A phenylalanine on a loop of the target, the Mth938-like domain-containing protein from a Gammaproteobacteria bacterium, offers its aromatic ring to a 74-residue helical minibinder. Beside it lie a short helix and a strand.

Target sequence: MKMALDDTGGRNVITAYEPGRVTVRERVFERSVIILPTTLHADWRVTDTRALRASDFGPLLEKPPEVVILGSGDAQLFPNPSVMTTLMDLGVGIEVMDNAAACRTYNILLAEDRHVALALIFAADAESIDPGP

Starting binder sequence: MEELRKLLEAAMLEMMEGNEAADARIMAKLKAEAERTGDRRGVRAAEEGRKLRPDELNRQLRVWHEIMRWIKRQ

That phenylalanine is F78. The target's helix carries P81, S82, M84, T85, T86, M88 and D89, and its strand runs from G93 to M97. The binder meets them with helices 1 and 4. All structures and effects reported here come from computation, and none from experiment. Each trial is compared with the baseline, the best design up to that point.

Trial 1, M16Q with K29R and W64A — predicted effect: strongly unfavorable for binding. In the starting binder, M16 on helix 1 rests against target F78 and P81, W64 on helix 4 also touches F78, and K29 on helix 2 has no lasting contact. The variant cannot be placed reliably on the target, and the swaps cannot be judged separately.

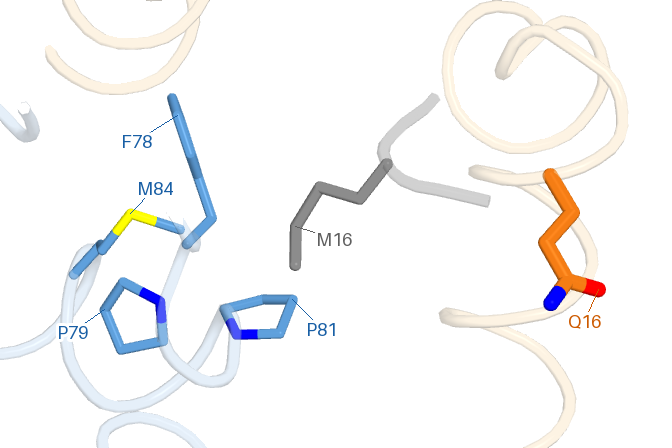
M16Q overlaid on the earlier pose near target F78 and P81, with the old side chain gray, the new one orange and target residues blue. Only one of the repeated predictions is pictured each time, with dashes for its possible hydrogen bonds; some don't hold up in repeat predictions, and the text doesn't count them.

Relative to the baseline, M16Q alone in trial 2 seems, by prediction, to strongly disfavor complex formation. Again no dependable pose emerges. Glutamine is about as long as methionine but ends in a polar amide, which in this background may sit less well against target F78 and P81.

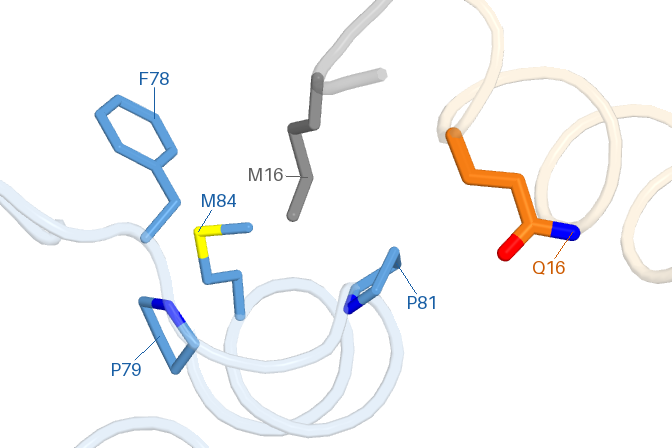
M16Q overlaid on the earlier pose near target F78, P79, P81 and M84.

Trial 3 examines L8F, E9D and M68F. Predicted binding is greatly diminished by them, and the binder's position becomes uncertain. Binder L8 only grazes target T85, E9 lies against P81, S82 and T85 and hydrogen-bonds to T85, and M68 covers M88 and D89. The shorter aspartate might fall short, or either ring might crowd its neighbors.

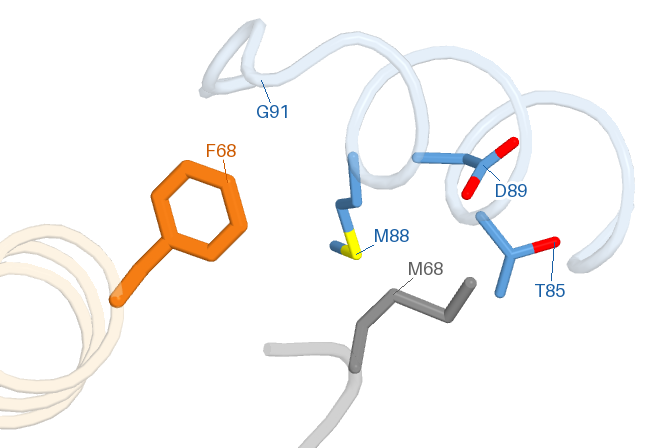
M68F overlaid on the earlier pose near target T85, M88 and D89.

Against the target, the M16Q, A21E and D23H variant of trial 4 is predicted to perform better than the baseline. Binder Q16 keeps the contacts with target F78 and P81 and adds a hydrogen bond to the P79 backbone, while binder M12 gains M88. Positions 21 and 23, on helix 2, make no lasting target contact before or after. Yet M16Q alone fared badly, so one or both of these swaps appear to matter, perhaps through the binder's own fold. All three are carried forward.

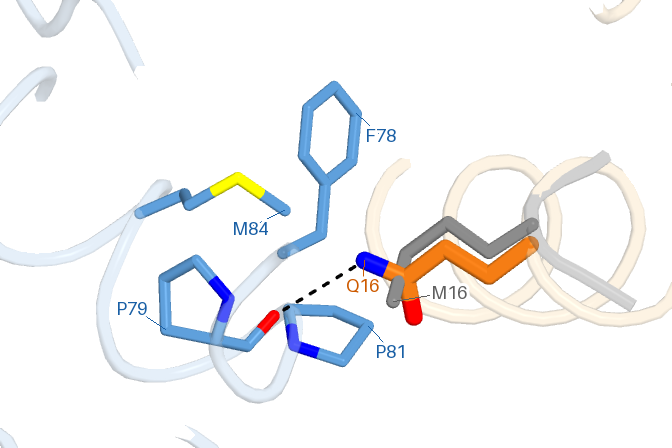
M16Q beside target F78, P79, P81 and M84.

If the binder is edited by W64A, as in trial 5, it is expected to bind much more strongly. The tryptophan lay against target F78, whereas the alanine touches M88. Binder L13 gains P81, while M12 loses M88, L57 loses Q76 and L61 loses E95. Removing the bulky ring plausibly lets helix 4 settle more closely, a benefit not seen when the swap accompanied M16Q and K29R in trial 1. This variant becomes the baseline.

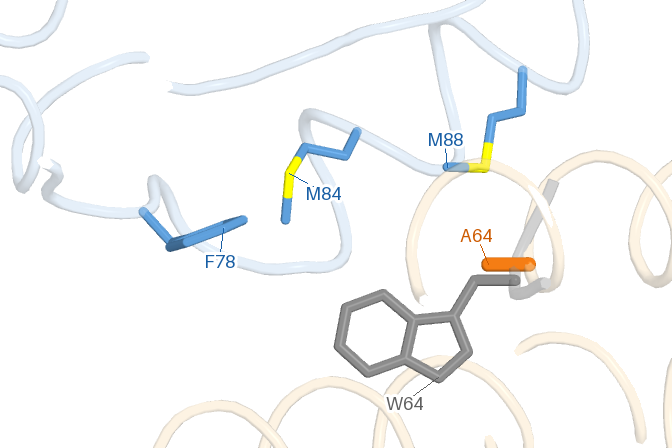
W64A beside target F78, M84 and M88.

Trial 6, L57Q with R62Q and A64L — predicted effect: strongly unfavorable for binding. No credible pose remains. Along helix 4, the swaps make a contact with target F78 polar, remove the charge that pairs with E95, and add bulk facing M88. Any of these could be responsible.

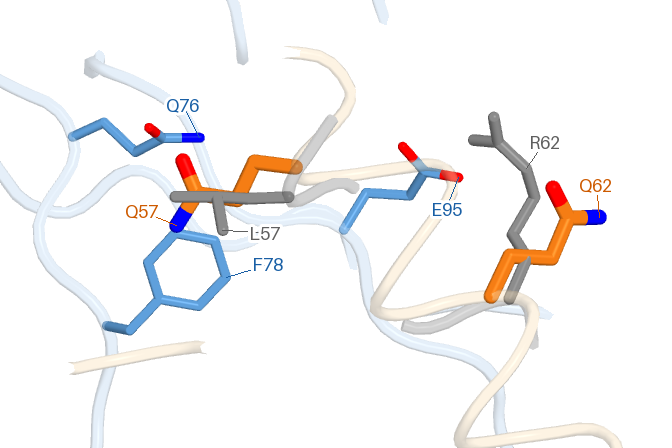
R62Q and L57Q overlaid on the earlier pose near target Q76, F78 and E95.

Relative to the baseline, R25E in trial 7 seems to leave predicted complex formation essentially unaffected. Neither side chain at this helix 2 position makes a lasting target contact, which may be why the charge reversal is tolerated. The baseline keeps R25.

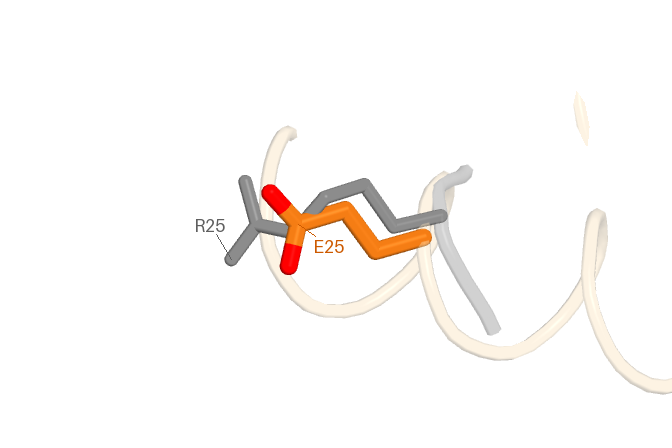
R25E, with no target residue near enough to be drawn.

Trial 8 examines K72H. Predicted binding is diminished by it. Binder K72, on helix 4, lies against target D89 and hydrogen-bonds to its backbone. Histidine still touches and hydrogen-bonds to D89, but binder R5 loses its bond to T85. A long, positive lysine probably suits this acidic spot better than a shorter, mostly neutral ring.

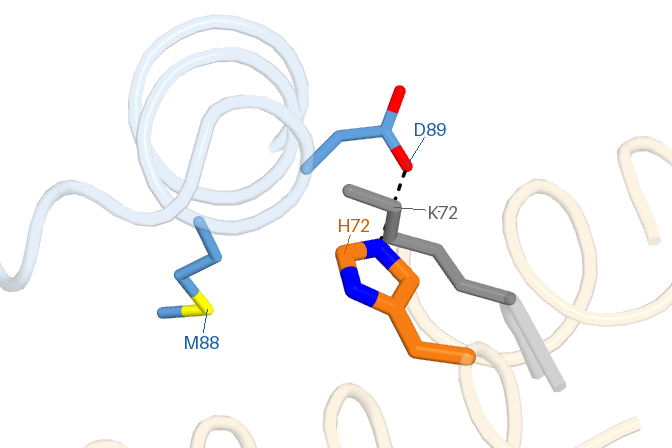
K72H beside target M88 and D89.

Against the target, the L61V variant of trial 9 is predicted to perform worse than the baseline. Leucine reaches from helix 4 to a hydrophobic cluster of target F78, M84, M88 and I94, while valine reaches only F78. Binder N58 trades its contacts with E95 and the V96 backbone for a hydrogen bond to Q76, and R62 loses its salt bridge to E95. Although binder M68 gains T85, the shorter side chain appears to underfill the cluster and loosen the hold on the strand.

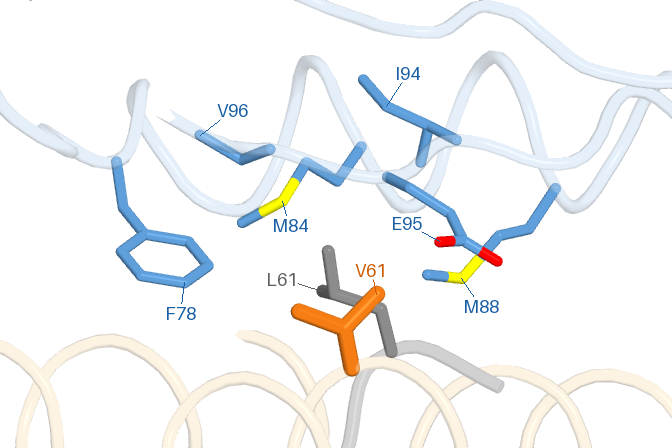
L61V beside target F78, M84, M88 and I94.

If the binder is edited by M12W, L57A and L61I, as in trial 10, it is expected to bind far less strongly. The variant has no trustworthy pose. Tryptophan may be too large where M12 fits against target P81, M84 and T85, alanine shortens the reach to F78, and isoleucine branches differently in the hydrophobic cluster. Their separate costs are unknown.

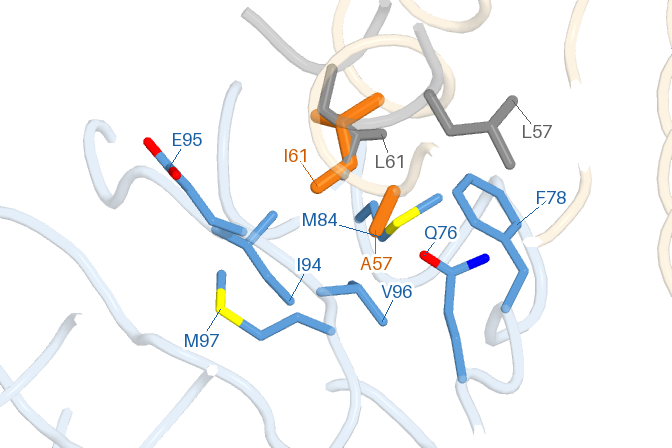
L61I and L57A near target F78, M84 and I94.

Trial 11, Q16W — predicted effect: strongly unfavorable for binding. In the current baseline, Q16 touches only target F78. Tryptophan adds N80 and P81, but binder M12 loses T85. The large ring may push helix 1 out of place, so wider contact at one position need not improve the whole.

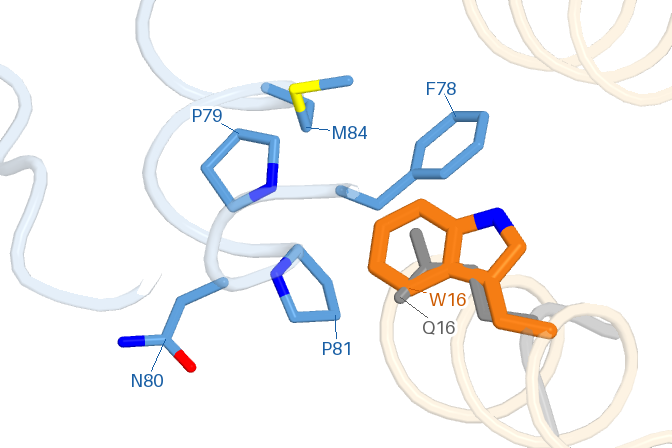
Q16W beside target F78, N80 and P81.

Relative to the baseline, Q16M in trial 12 seems to leave predicted complex formation about unchanged. The restored methionine lies against target F78 and P81. Glutamine and methionine are thus interchangeable here, unlike in trial 2, which suggests that tolerance of the amide depends on the rest of the binder. Q16 stays.

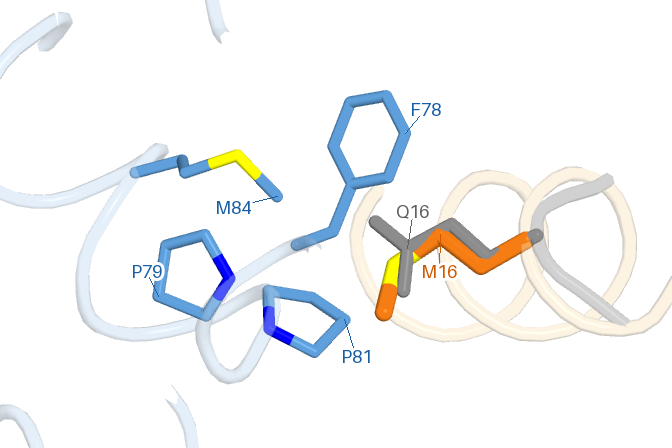
Q16M beside target F78, P79, P81 and M84.

Trial 13 examines R5T, A64M and H65Y. Predicted binding is diminished by them. On helix 1, R5 hydrogen-bonds to target T85 and T86 and forms a salt bridge with D89, whereas threonine merely touches T85. Binder M64 extends from M88 to P81 and M84, and Y65 keeps M88 but exchanges V92 for G93. Helix 4 gains contacts with Q76 and E95, while binder M12 loses M84 and T85 and Q16 loses F78. Helix 1 seems to pay for these gains, though no single swap can be blamed.

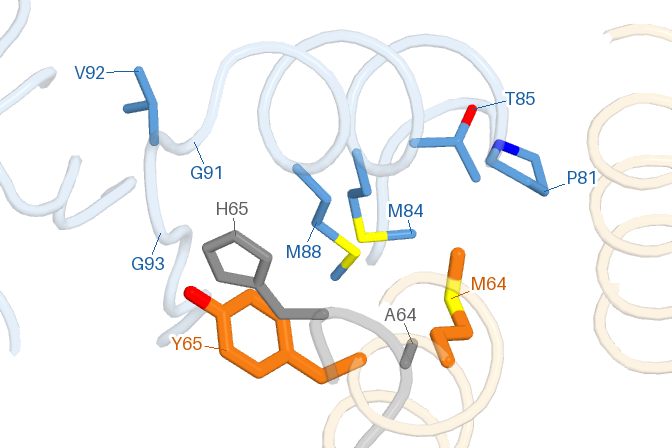
H65Y and A64M beside target P81, M84, M88, V92 and G93.

Against the target, the L8A variant of trial 14 is predicted to perform far worse than the baseline. The leucine only brushes target T85, and alanine has no lasting contact. Binder R5 and M12 both lose T85, although M68 gains it. L8 may therefore serve as a support that positions helix 1.

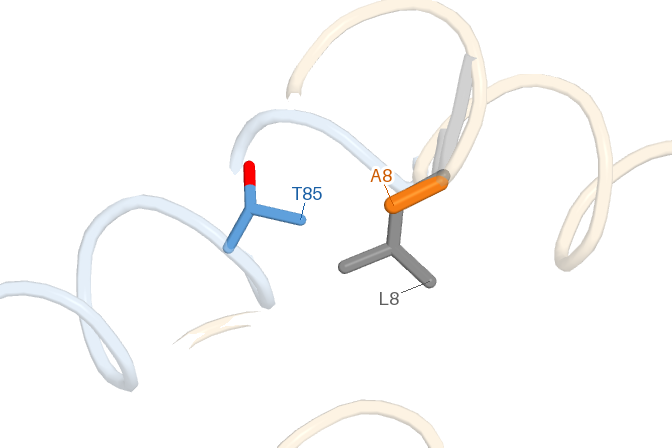
L8A near target T85.

If the binder is edited by L8Y, Q16N and L57A, as in trial 15, it is expected to bind much less strongly. Its placement is unresolved. Binder positions 16 and 57 both get shorter where they meet target F78, and a large ring replaces the leucine near T85. Lost packing and crowding are both possible causes.

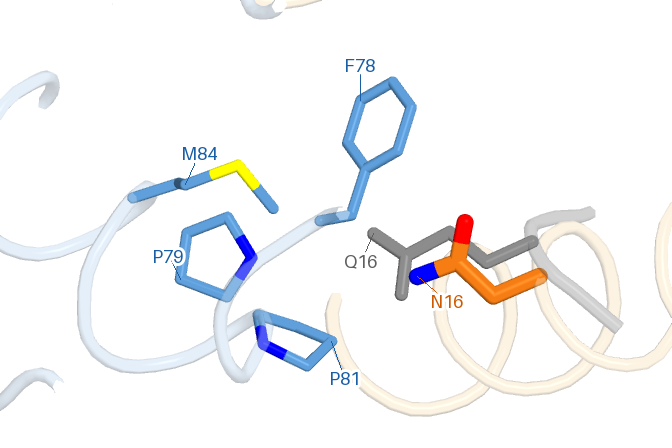
Q16N overlaid on the earlier pose near target F78, P79 and P81.

Trial 16, E9H — predicted effect: strongly unfavorable for binding. No reliable complex is obtained. The flexible glutamate on helix 1 lies along target P81 and S82 and accepts a hydrogen bond from T85, an arrangement that a stiffer, largely uncharged ring probably cannot reproduce.

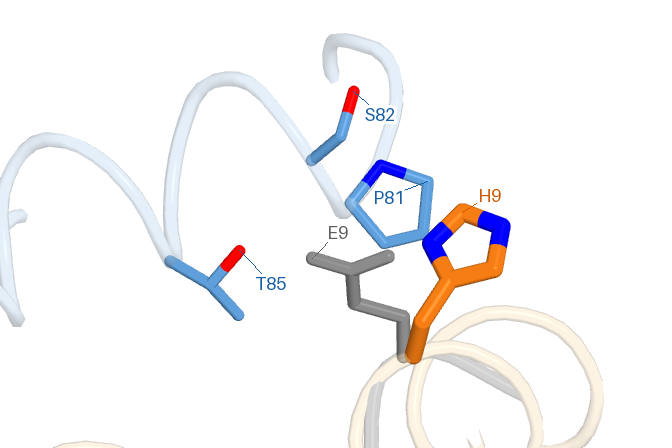
E9H overlaid on the earlier pose near target P81, S82 and T85.

Relative to the baseline, E9A in trial 17 seems, by prediction, to strongly disfavor complex formation. Alanine scarcely reaches target P81 and T85 and cannot make the side-chain hydrogen bond. Binder R5 also loses T85 and T86, and new contacts from M12 to M88 and M68 to T85 do not compensate. With histidine, alanine and, among other swaps, aspartate all faring badly, glutamate's length and carboxylate both appear to matter.

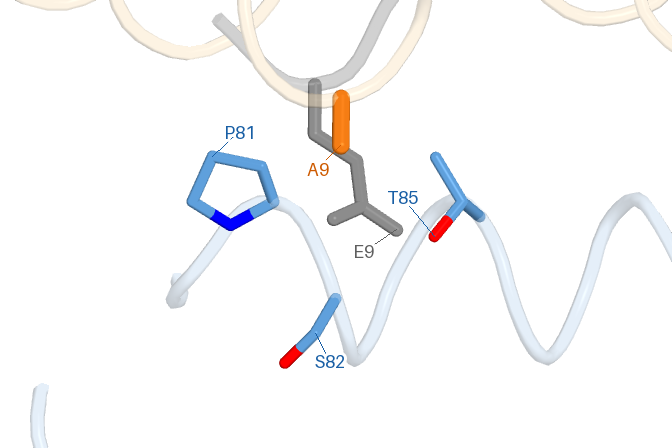
E9A beside target P81, S82 and T85.

The best design overall is that of trial 5, carrying M16Q, A21E, D23H and W64A. It has a confidently modelled interface and is predicted to bind much better than the starting binder.

Final binder sequence: MEELRKLLEAAMLEMQEGNEEAHARIMAKLKAEAERTGDRRGVRAAEEGRKLRPDELNRQLRVAHEIMRWIKRQ

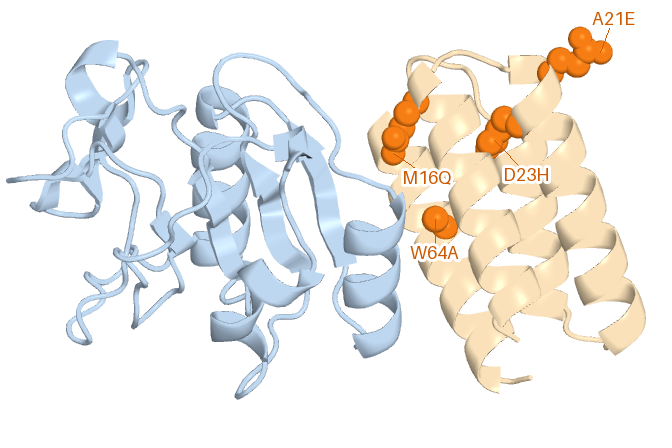
The final complex, with the target pale blue, the binder pale orange and side chains that differ from the start as orange spheres.

On this target, the predictions favor a hydrophobic center with polar anchors around it. Binder L61 fills the cluster of target F78, M84, M88 and I94, supported by M12, L57, H65 and M68. Position 64 does best as a small alanine, and position 16, beside F78, takes an unbranched glutamine or methionine in the final background. The target's helix is best met by glutamate at binder position 9 for T85, with long, positive side chains at 5 and 72 near D89 and leucine retained at 8. On the strand, binder R62 pairs with E95 and N58 bonds to the V96 backbone. The predictions argue against tryptophan at 16 or 64, shortening L8 or L61, and replacing E9 or K72 with histidine. They also favor keeping E21 and H23 as a pair, although neither holds a contact with the target.